# Exploring a minibinder for a Fis family transcriptional regulator

The target is a Fis family transcriptional regulator from Paraburkholderia caballeronis.

Target sequence: MSRKTRERRPGPARPPRTQGKSLLLPMAQSLAMQVSIDNHLTLEVLRRGAAESFHLASLRQATYFAMLLNAAGYGDARPGLFRETDDAITRCHASSEQTGIWRIDDDAFDLLCEVLTLHDRQLATVPMYGLMDATRKLQKAAQK

Starting binder sequence: FRIIFLHLENEDFSDFPDIERKAKEILKKARKIMKEIAETKDKKLKKKKFNTFLDILGEALDLLDEYMEESKRAN

Here is the predicted structure of the unmutated complex.
């Protein structure tokens, strides 16, 4: 005997809205905040010269990710932003390798602030499958 | 790259047990390889481990594609 079944007709279809379809929505706001906080903390650690090489590599990856999302139509980056930022990261990488102190200068800091501000907007608005597409492009570029 | 693993870790796959199991295995592999990369100082070995990480990322992306397809069929 079923306990009480019954049965009532199912309410609005919640499971379909939360399954698979979450990839049609932006990432959860709490996760986007976590990514944003981590990126901005990484930037501050580099500004203070308390970083390691992986901190700068992380921001280069975020810059390329933001660039790919912008090229896909997510964002309003000014011309040259990503090239200038990548050039600045390359300069700071070379300098940091010479000194052993992982740090960025004021120009690189300002450029990365622009990129991360744009990226925060992207994380708030880009559907998850758009993030997946950009990630796959980054993956392929890294594998060459 | 972390965004994909954050989503995989926090998405509710309970209605798709096979996908849920695969997601847990992928996350375990990702955590292991990221730790190995952080502990590796040799540049050549670190690059090899990073390529393994990229393969695991591909598995995560493929699983999310599978999840989307299975969700369409369920609807």
């Amino acid at each position: 005997m079923s306990r009480k079944t019954r049965e009532r007709r199912p309410g609005p279809a919640r499971p379909p809205r939360t399954q698979g379809k979450s990839l049609l929505l932006p990432m959860a706001q709490s996760l986007a905040m976590q990514v944003s906080i981590d990126n901005h903390l990484t930037l501050e650690v580099l500004r203070r010269g308390a970083a390691e090489s992986f901190h700068l590599a992380s921001l280069r990856q975020a810059t390329y990710f933001a660039m790919l999302l912008n090229a896909a139509g997510y964002g309003d980056a000014r011309p040259g932003l990503f090239r200038e930022t990548d050039d600045a990261i390359t300069r700071c990488h070379a300098s940091s390798e010479q000194t052993g102190i992982w740090r960025i200068d004021d120009d690189a800091f300002d450029l990365l602030c622009e990129v991360l501000t744009l990226h925060d907007r992207q994380l708030a608005t880009v559907p998850m499958y758009g993030l997946m597409d950009a990630t796959r492009k980054l993956q392929k570029a890294a594998q060459k | 790259f972390r965004i994909i693993f954050l989503h995989l870790e926090n998405e509710d796959f309970s209605d798709f047990p096979d996908i849920e199991r695969k997601a847990k295995e992928i996350l375990k592999k990702a955590r292991k390889i990221m730790k190995e990369i952080a502990e590796t100082k040799d540049k050549k070995l670190k690059k090899k481990k990073f390529n393994t990480f990229l393969d695991i990322l591909g598995e995560a992306l493929d699983l999310l594609d599978e999840y989307m397809e299975e969700s369409k069929r369920a609807n």

All structures and binding effects described here are computed predictions, which only experiments could confirm.

## 1. Position 51

What does glutamine in place of the binder's Asn51 do? Predicted binding is essentially unchanged, so the starting design stays. Asn51, on the third helix, has no steady contact with the target. Glutamine is one carbon longer and reaches the backbone of target Ala142 with a hydrogen bond, but that bond may do little more than replace one with water.

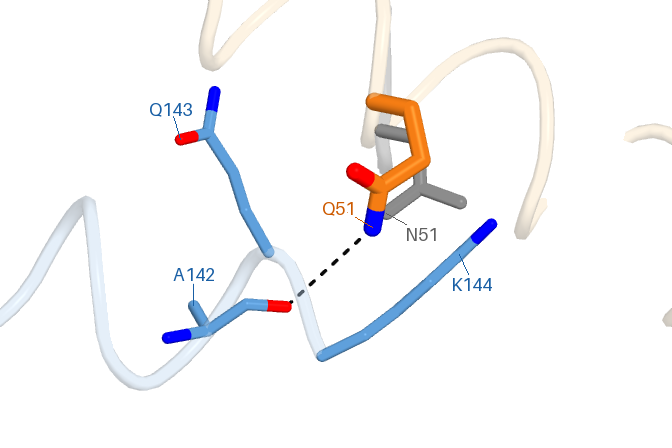
Glutamine (orange) in place of binder Asn51 (gray), with target Ala142, Gln143 and Lys144 in blue. Throughout, dashed lines are the polar contacts of just the one model drawn; the discussion ignores those that don't recur across predictions.

## 2. Positions 3 and 6

How does the binder's first helix take arginine in place of Ile3 and tyrosine in place of Leu6? The pair scores far below the starting design and is dropped. Ile3 rests against target Met27 and Phe65. Arginine keeps Phe65 but trades Met27 for Val35, Leu131 and a hydrogen bond to His119. Tyrosine presses on target Leu31 and Val35, which Leu6 only grazes. Putting a charge among mostly nonpolar side chains is a plausible cost, though either substitution could be responsible.

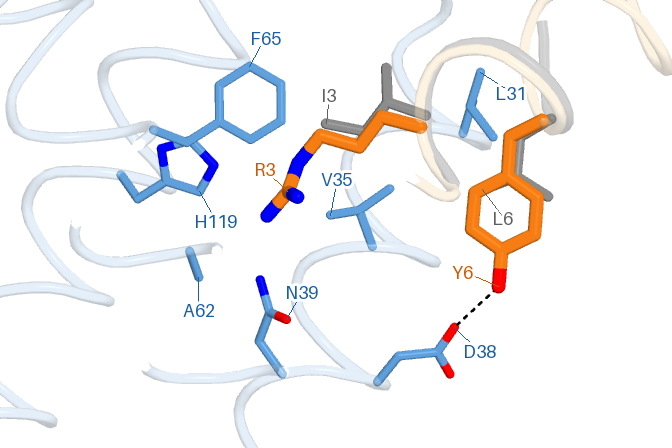
Arginine and tyrosine in place of binder Ile3 and Leu6, with target Leu31, Val35, Phe65 and His119.

## 3. Position 3

What about tryptophan in place of the binder's Ile3? This is expected to enhance affinity, and it gives the best design so far. The large ring retains target Met27 and Phe65, adds Met128, Leu131, Met132 and Thr135, and hydrogen-bonds to that threonine. The binder's Ile4 and His7 give up some packing, but fuller coverage of this hydrophobic patch seems to outweigh the loss.

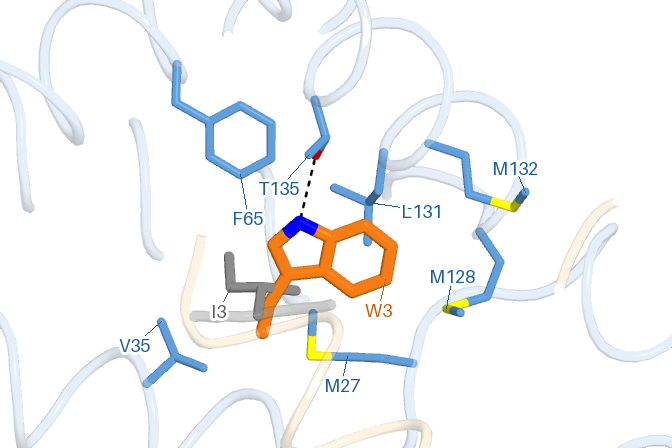
Tryptophan in place of binder Ile3, with target Met27, Phe65, Met128, Leu131, Met132 and Thr135.

## 4. Positions 54 and 61

What happens with glutamate in place of Leu54 and aspartate in place of Leu61, both on the binder's third helix? Predicted binding is greatly reduced, and both leucines stay. Leu54 lies against target Gln139, Ala142 and Gln143, whereas glutamate finds no lasting partner. Leu61 covers target Met132, Thr135 and Arg136; aspartate instead forms a salt bridge to Arg136 and a hydrogen bond to Gln143. The binder sits differently, and the polar links apparently cannot replace the lost packing.

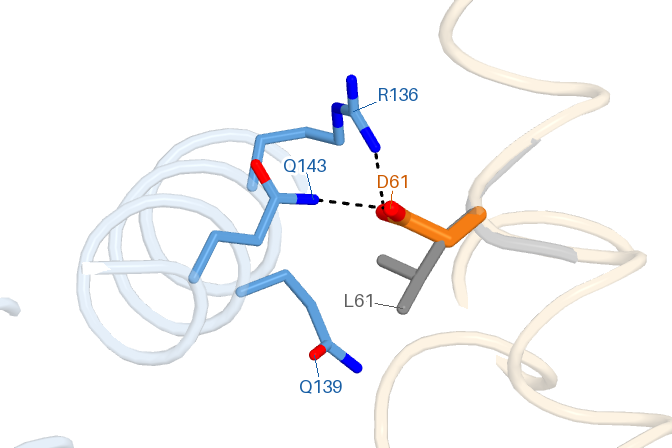
Aspartate in place of binder Leu61, with the old binder laid onto the new pose, beside target Arg136, Gln139 and Gln143.

## 5. Position 6

How does tyrosine in place of the binder's Leu6 fare alone? It is predicted to be harmful and is not kept. Leucine now touches target Gln34, and tyrosine extends this to Val35 and Asp38, hydrogen-bonding to the latter. However, the backbone of binder Phe1 loses its hydrogen bond to target Gln61. Accommodating the ring may disturb more than it adds.

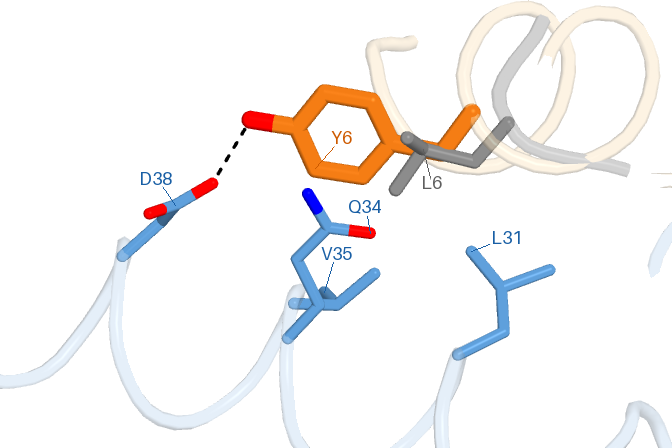
Tyrosine in place of binder Leu6, with target Leu31, Gln34, Val35 and Asp38.

## 6. Positions 54 and 65

What follows from isoleucine in place of Leu54 and asparagine in place of Asp65 on the binder's third helix? Predicted binding is improved, and both are carried forward. Isoleucine preserves the packing against target Gln139, Ala142 and Gln143, along with the backbone hydrogen bond to Gln139. Asparagine gives up a salt bridge to target Arg136, and the binder shifts. These contacts do not explain the gain, and neither substitution can claim it alone.

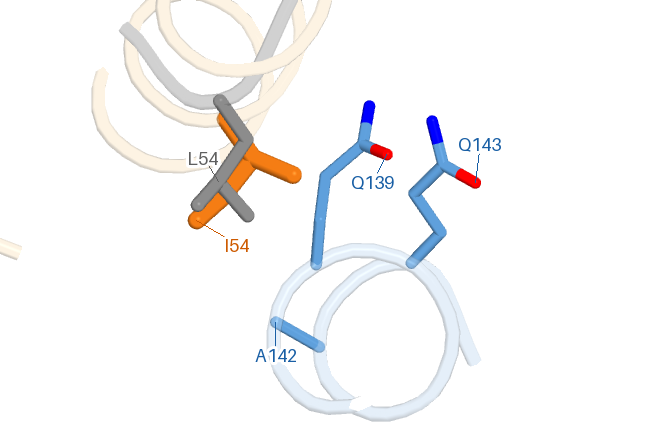
Isoleucine in place of binder Leu54, with target Gln139, Ala142 and Gln143.

## 7. Positions 1, 3 and 61

Where does the binder stand with tyrosine in place of Phe1, isoleucine in place of Trp3 and serine in place of Leu61? It scores far below the best design so far and is set aside. It cannot be placed reliably on the target, so its new contacts are unknown. Beforehand, Phe1 meets target Gln61 and Leu138, while Trp3 and Leu61 share Met132 and Thr135. Shrinking those two side chains probably removes much of the hydrophobic grip.

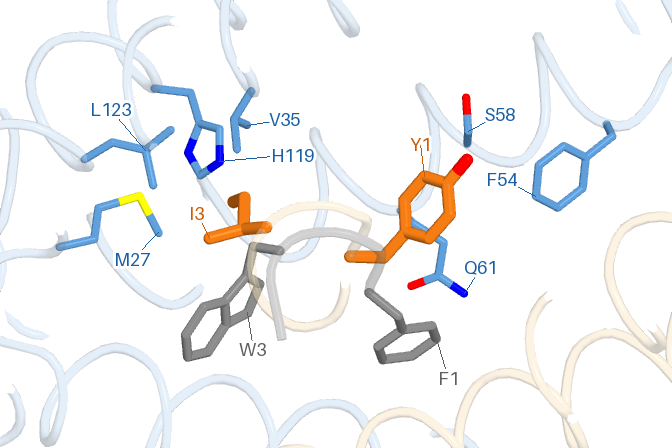
Isoleucine and tyrosine in place of binder Trp3 and Phe1, with target Met27, Val35, Gln61 and His119.

## 8. Position 61

And if the only substitution is glutamine in place of the binder's Leu61? The result is expected to be a much weaker binder, so leucine remains. Glutamine still touches target Thr135 and Arg136 and adds a hydrogen bond to Gln139, but it loses Met132. The binder shifts, and its Leu57 leaves target Thr135. This suggests that the site needs a well-fitting nonpolar side chain more than another hydrogen bond.

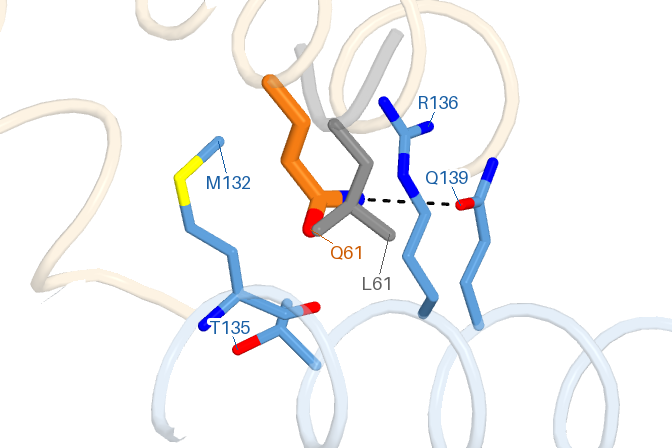
Glutamine in place of binder Leu61, with target Met132, Thr135, Arg136 and Gln139.

## 9. Positions 1 and 64

What comes of tyrosine in place of Phe1, at the binder's tip, with isoleucine in place of Leu64 on its third helix? Together they are expected to reduce affinity sharply, and neither is kept. Tyrosine still meets target Gln61 and Leu138 but lacks the backbone hydrogen bond to Gln61. Isoleucine touches target Met132, as leucine does. Such modest contact changes leave the size of the drop unexplained.

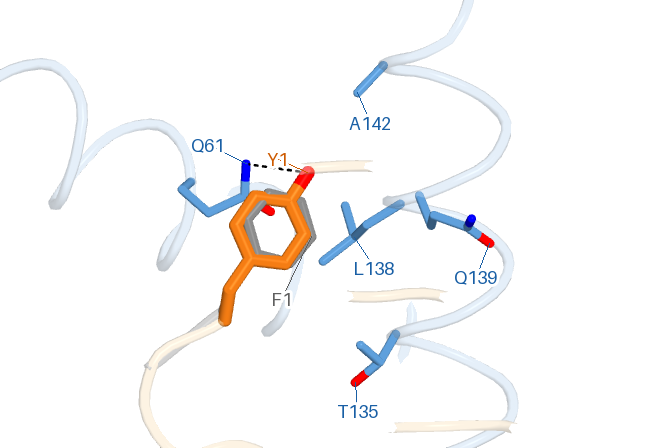
Tyrosine in place of binder Phe1, with target Gln61, Thr135 and Leu138.

## 10. Positions 2, 58 and 61

How does the binder respond to lysine in place of Arg2 and tyrosines in place of Gly58 and Leu61? The combination is predicted to be very harmful and is discarded. In the best design so far, Arg2 pairs with target Asp38, Gly58 skims Arg136 and Gln139, and Leu61 sits against the same target helix. No dependable arrangement emerges for the variant, so crowding by the two rings is only a possible explanation.

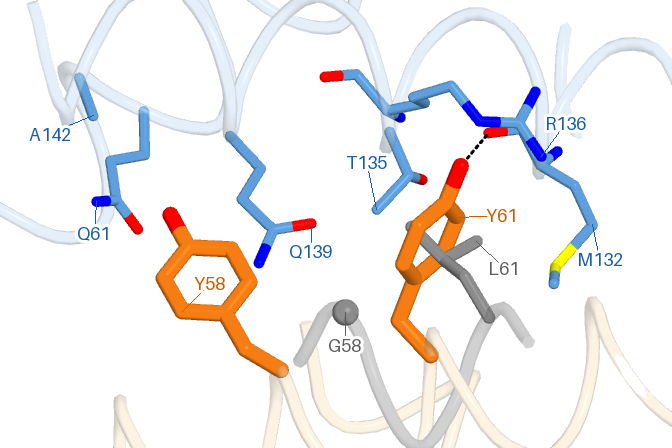
Tyrosines in place of binder Leu61 and Gly58, with target Met132, Thr135, Arg136 and Gln139.

## 11. Position 71

What is the effect of leucine in place of Ser71, late in the binder's third helix? It scores about level with the best design so far, which keeps its serine. Contact moves from target Gln19 to Thr18 and Lys21. This polar stretch probably offers leucine little hydrophobic surface to bury.

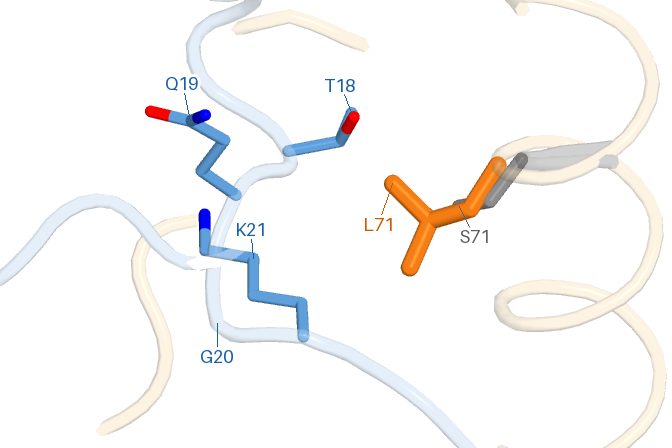
Leucine in place of binder Ser71, with target Thr18, Gln19, Gly20 and Lys21.

## 12. Positions 1, 51 and 65

What if the binder has methionine in place of Phe1, glutamine in place of Asn51 and glutamate in place of Asn65? It is expected to be a stronger binder and becomes the best design so far. Flexible methionine leaves target Gln61, keeps Leu138 and gains Phe65 and Thr135. Glutamate lies against target Met132 and forms a salt bridge with Arg136, both of which asparagine hardly reaches. Glutamine bonds to the backbone of target Ala142, as it does without benefit in round 1. That makes the other two likelier contributors, though their shares are unknown.

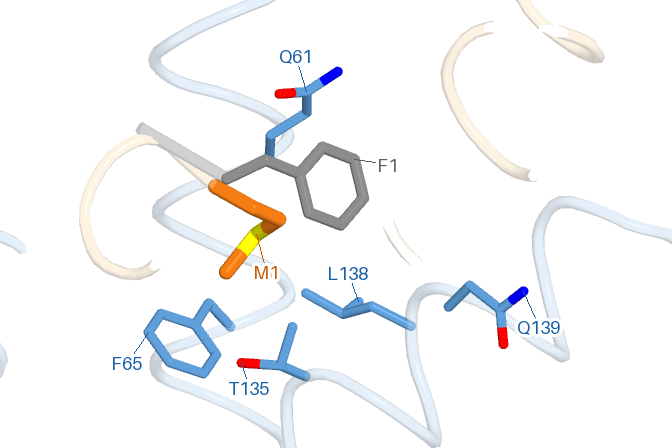
Methionine in place of binder Phe1, with target Gln61, Phe65, Thr135 and Leu138.

## 13. Positions 55 and 57

How do tyrosine in place of Asp55 and alanine in place of Leu57 play out on the binder's third helix? Predicted binding falls steeply, and the pair is rejected. Aspartate hydrogen-bonds to target Gln143, which tyrosine merely brushes. Leucine leans on target Thr135 and Gln139, while alanine seems too short to hold either. The binder's Met1, Leu6 and Asn10 also lose contacts, suggesting that the disturbance spreads.

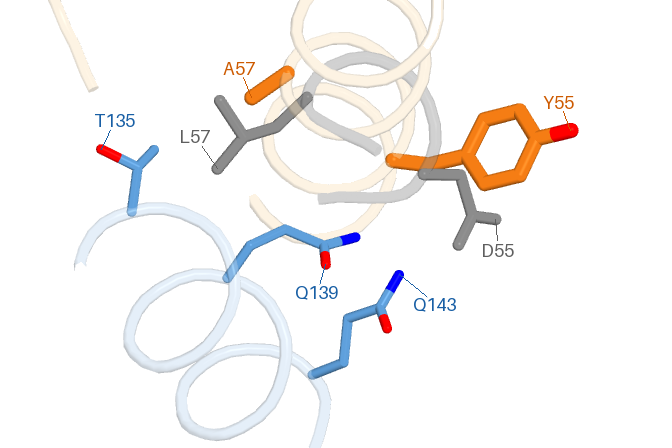
Alanine and tyrosine in place of binder Leu57 and Asp55, with target Thr135, Gln139 and Gln143.

## 14. Positions 12 and 75

What do asparagine in place of Asp12 and glutamine in place of Asn75 do in the binder's loops? They are predicted to be harmless but bring no clear gain, so neither is adopted. Position 12 has no stable target contact either way. Unlike Asn75, glutamine touches target Pro16 and hydrogen-bonds to the backbone of Thr18. A chain end may be too mobile for this to count for much.

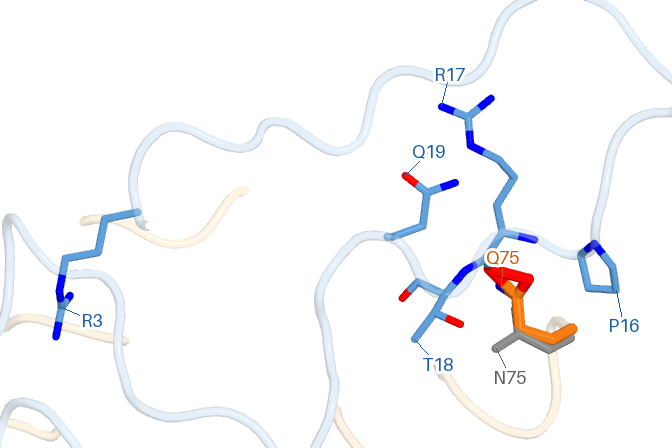
Glutamine in place of binder Asn75, with target Pro16, Arg17 and Thr18.

## 15. Positions 7 and 62

Which way does the binder go with serine in place of His7 and histidine in place of Asp62? It scores below the best design so far, which stands. On the first helix, His7 touches target Leu31 and Met128, whereas serine scarcely reaches Leu31. On the third, a mostly uncharged histidine forfeits the salt bridge to target Arg136. Either loss could account for the decline.

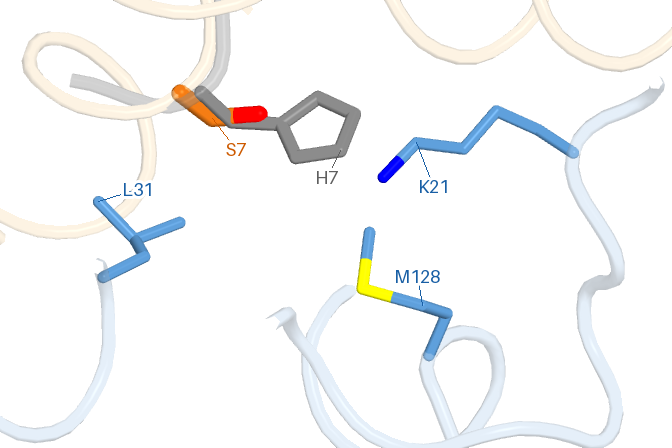
Serine in place of binder His7, with target Lys21, Leu31 and Met128.

## 16. Positions 1 and 3

What happens when two starting residues return to the binder, phenylalanine in place of Met1 and isoleucine in place of Trp3? Predicted binding is reduced, so Met1 and Trp3 stay. Phenylalanine exchanges target Phe65 and Thr135 for Gln61. Isoleucine holds only target Met27 and Phe65, giving up Met128, Leu131, Met132 and the hydrogen bond to Thr135. The binder shifts and its Ile4 and His7 recover some packing, apparently too little to compensate, mirroring round 3.

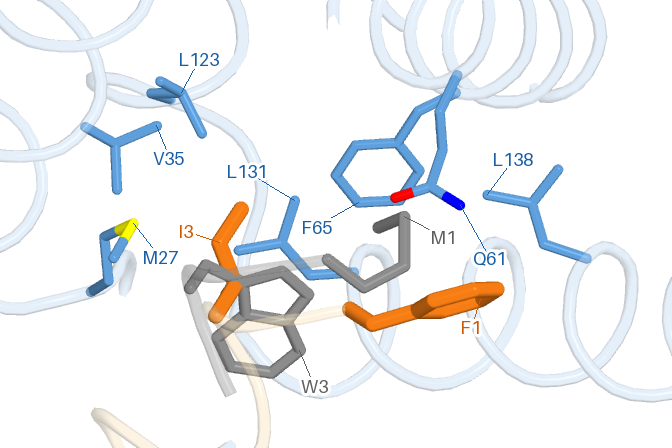
Isoleucine and phenylalanine in place of binder Trp3 and Met1, with target Met27, Gln61, Phe65, Leu131 and Leu138.

## 17. Positions 11, 50 and 61

How does the binder fare with isoleucine in place of Glu11, serine in place of Phe50 and isoleucine in place of Leu61? These substitutions are expected to reduce affinity and are not retained. Glu11, in a loop, and Phe50, on the third helix, have only faint target contacts, and their replacements have no steady ones. Ile61 keeps target Thr135 and Arg136 but misses Met132, like glutamine in round 8. Leucine's shape may therefore matter as well as its hydrophobicity, although the other substitutions could contribute.

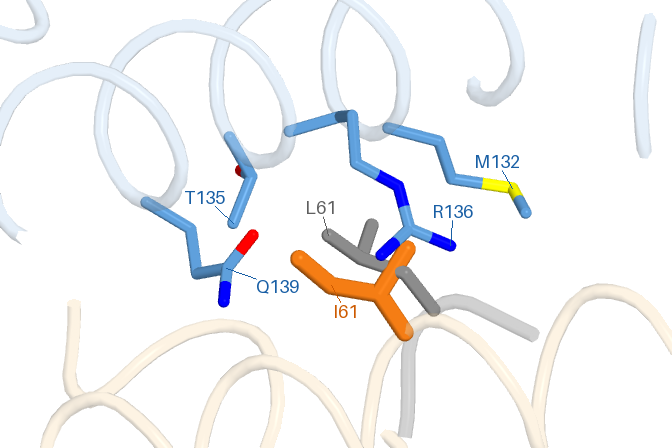
Isoleucine in place of binder Leu61, with target Met132, Thr135, Arg136 and Gln139.

## What this target wants from a binder

The best design overall comes from round 12 and scores far above the start. It carries Met1, Trp3, Gln51, Ile54 and Glu65 as its changes.

Final binder sequence: MRWIFLHLENEDFSDFPDIERKAKEILKKARKIMKEIAETKDKKLKKKKFQTFIDILGEALDLLEEYMEESKRAN

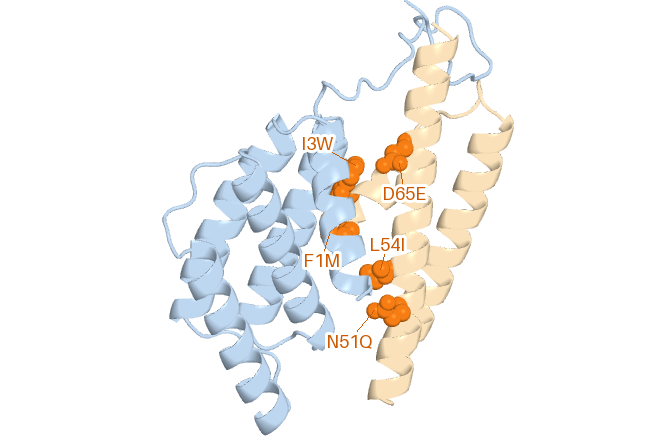
The final complex, with the target pale blue, the binder pale orange and the side chains that differ from the start as orange spheres.

The predictions favor hydrophobic coverage around target Met132 and Thr135. The clearest evidence is for tryptophan at binder position 3, spanning the patch from target Met27 and Phe65 to Met132, and for leucine at binder position 61. Combined substitutions give less direct support to methionine at position 1 and sizeable aliphatic side chains at 54 and 57.

Around this core, the favored design sets its Arg2 against target Asp38, its Asp55 against target Gln143, and its acidic Asp62 and Glu65 against target Arg136, though none of these pairings is tested alone.

The predictions argue against glutamine at binder position 61 and tyrosine at 6 and, less certainly, against charging or shrinking the core side chains or placing tyrosine at 1. Extra contacts from positions 51, 71 and 75 leave predicted binding much the same, and a new hydrogen bond appears to be poor compensation for lost hydrophobic packing.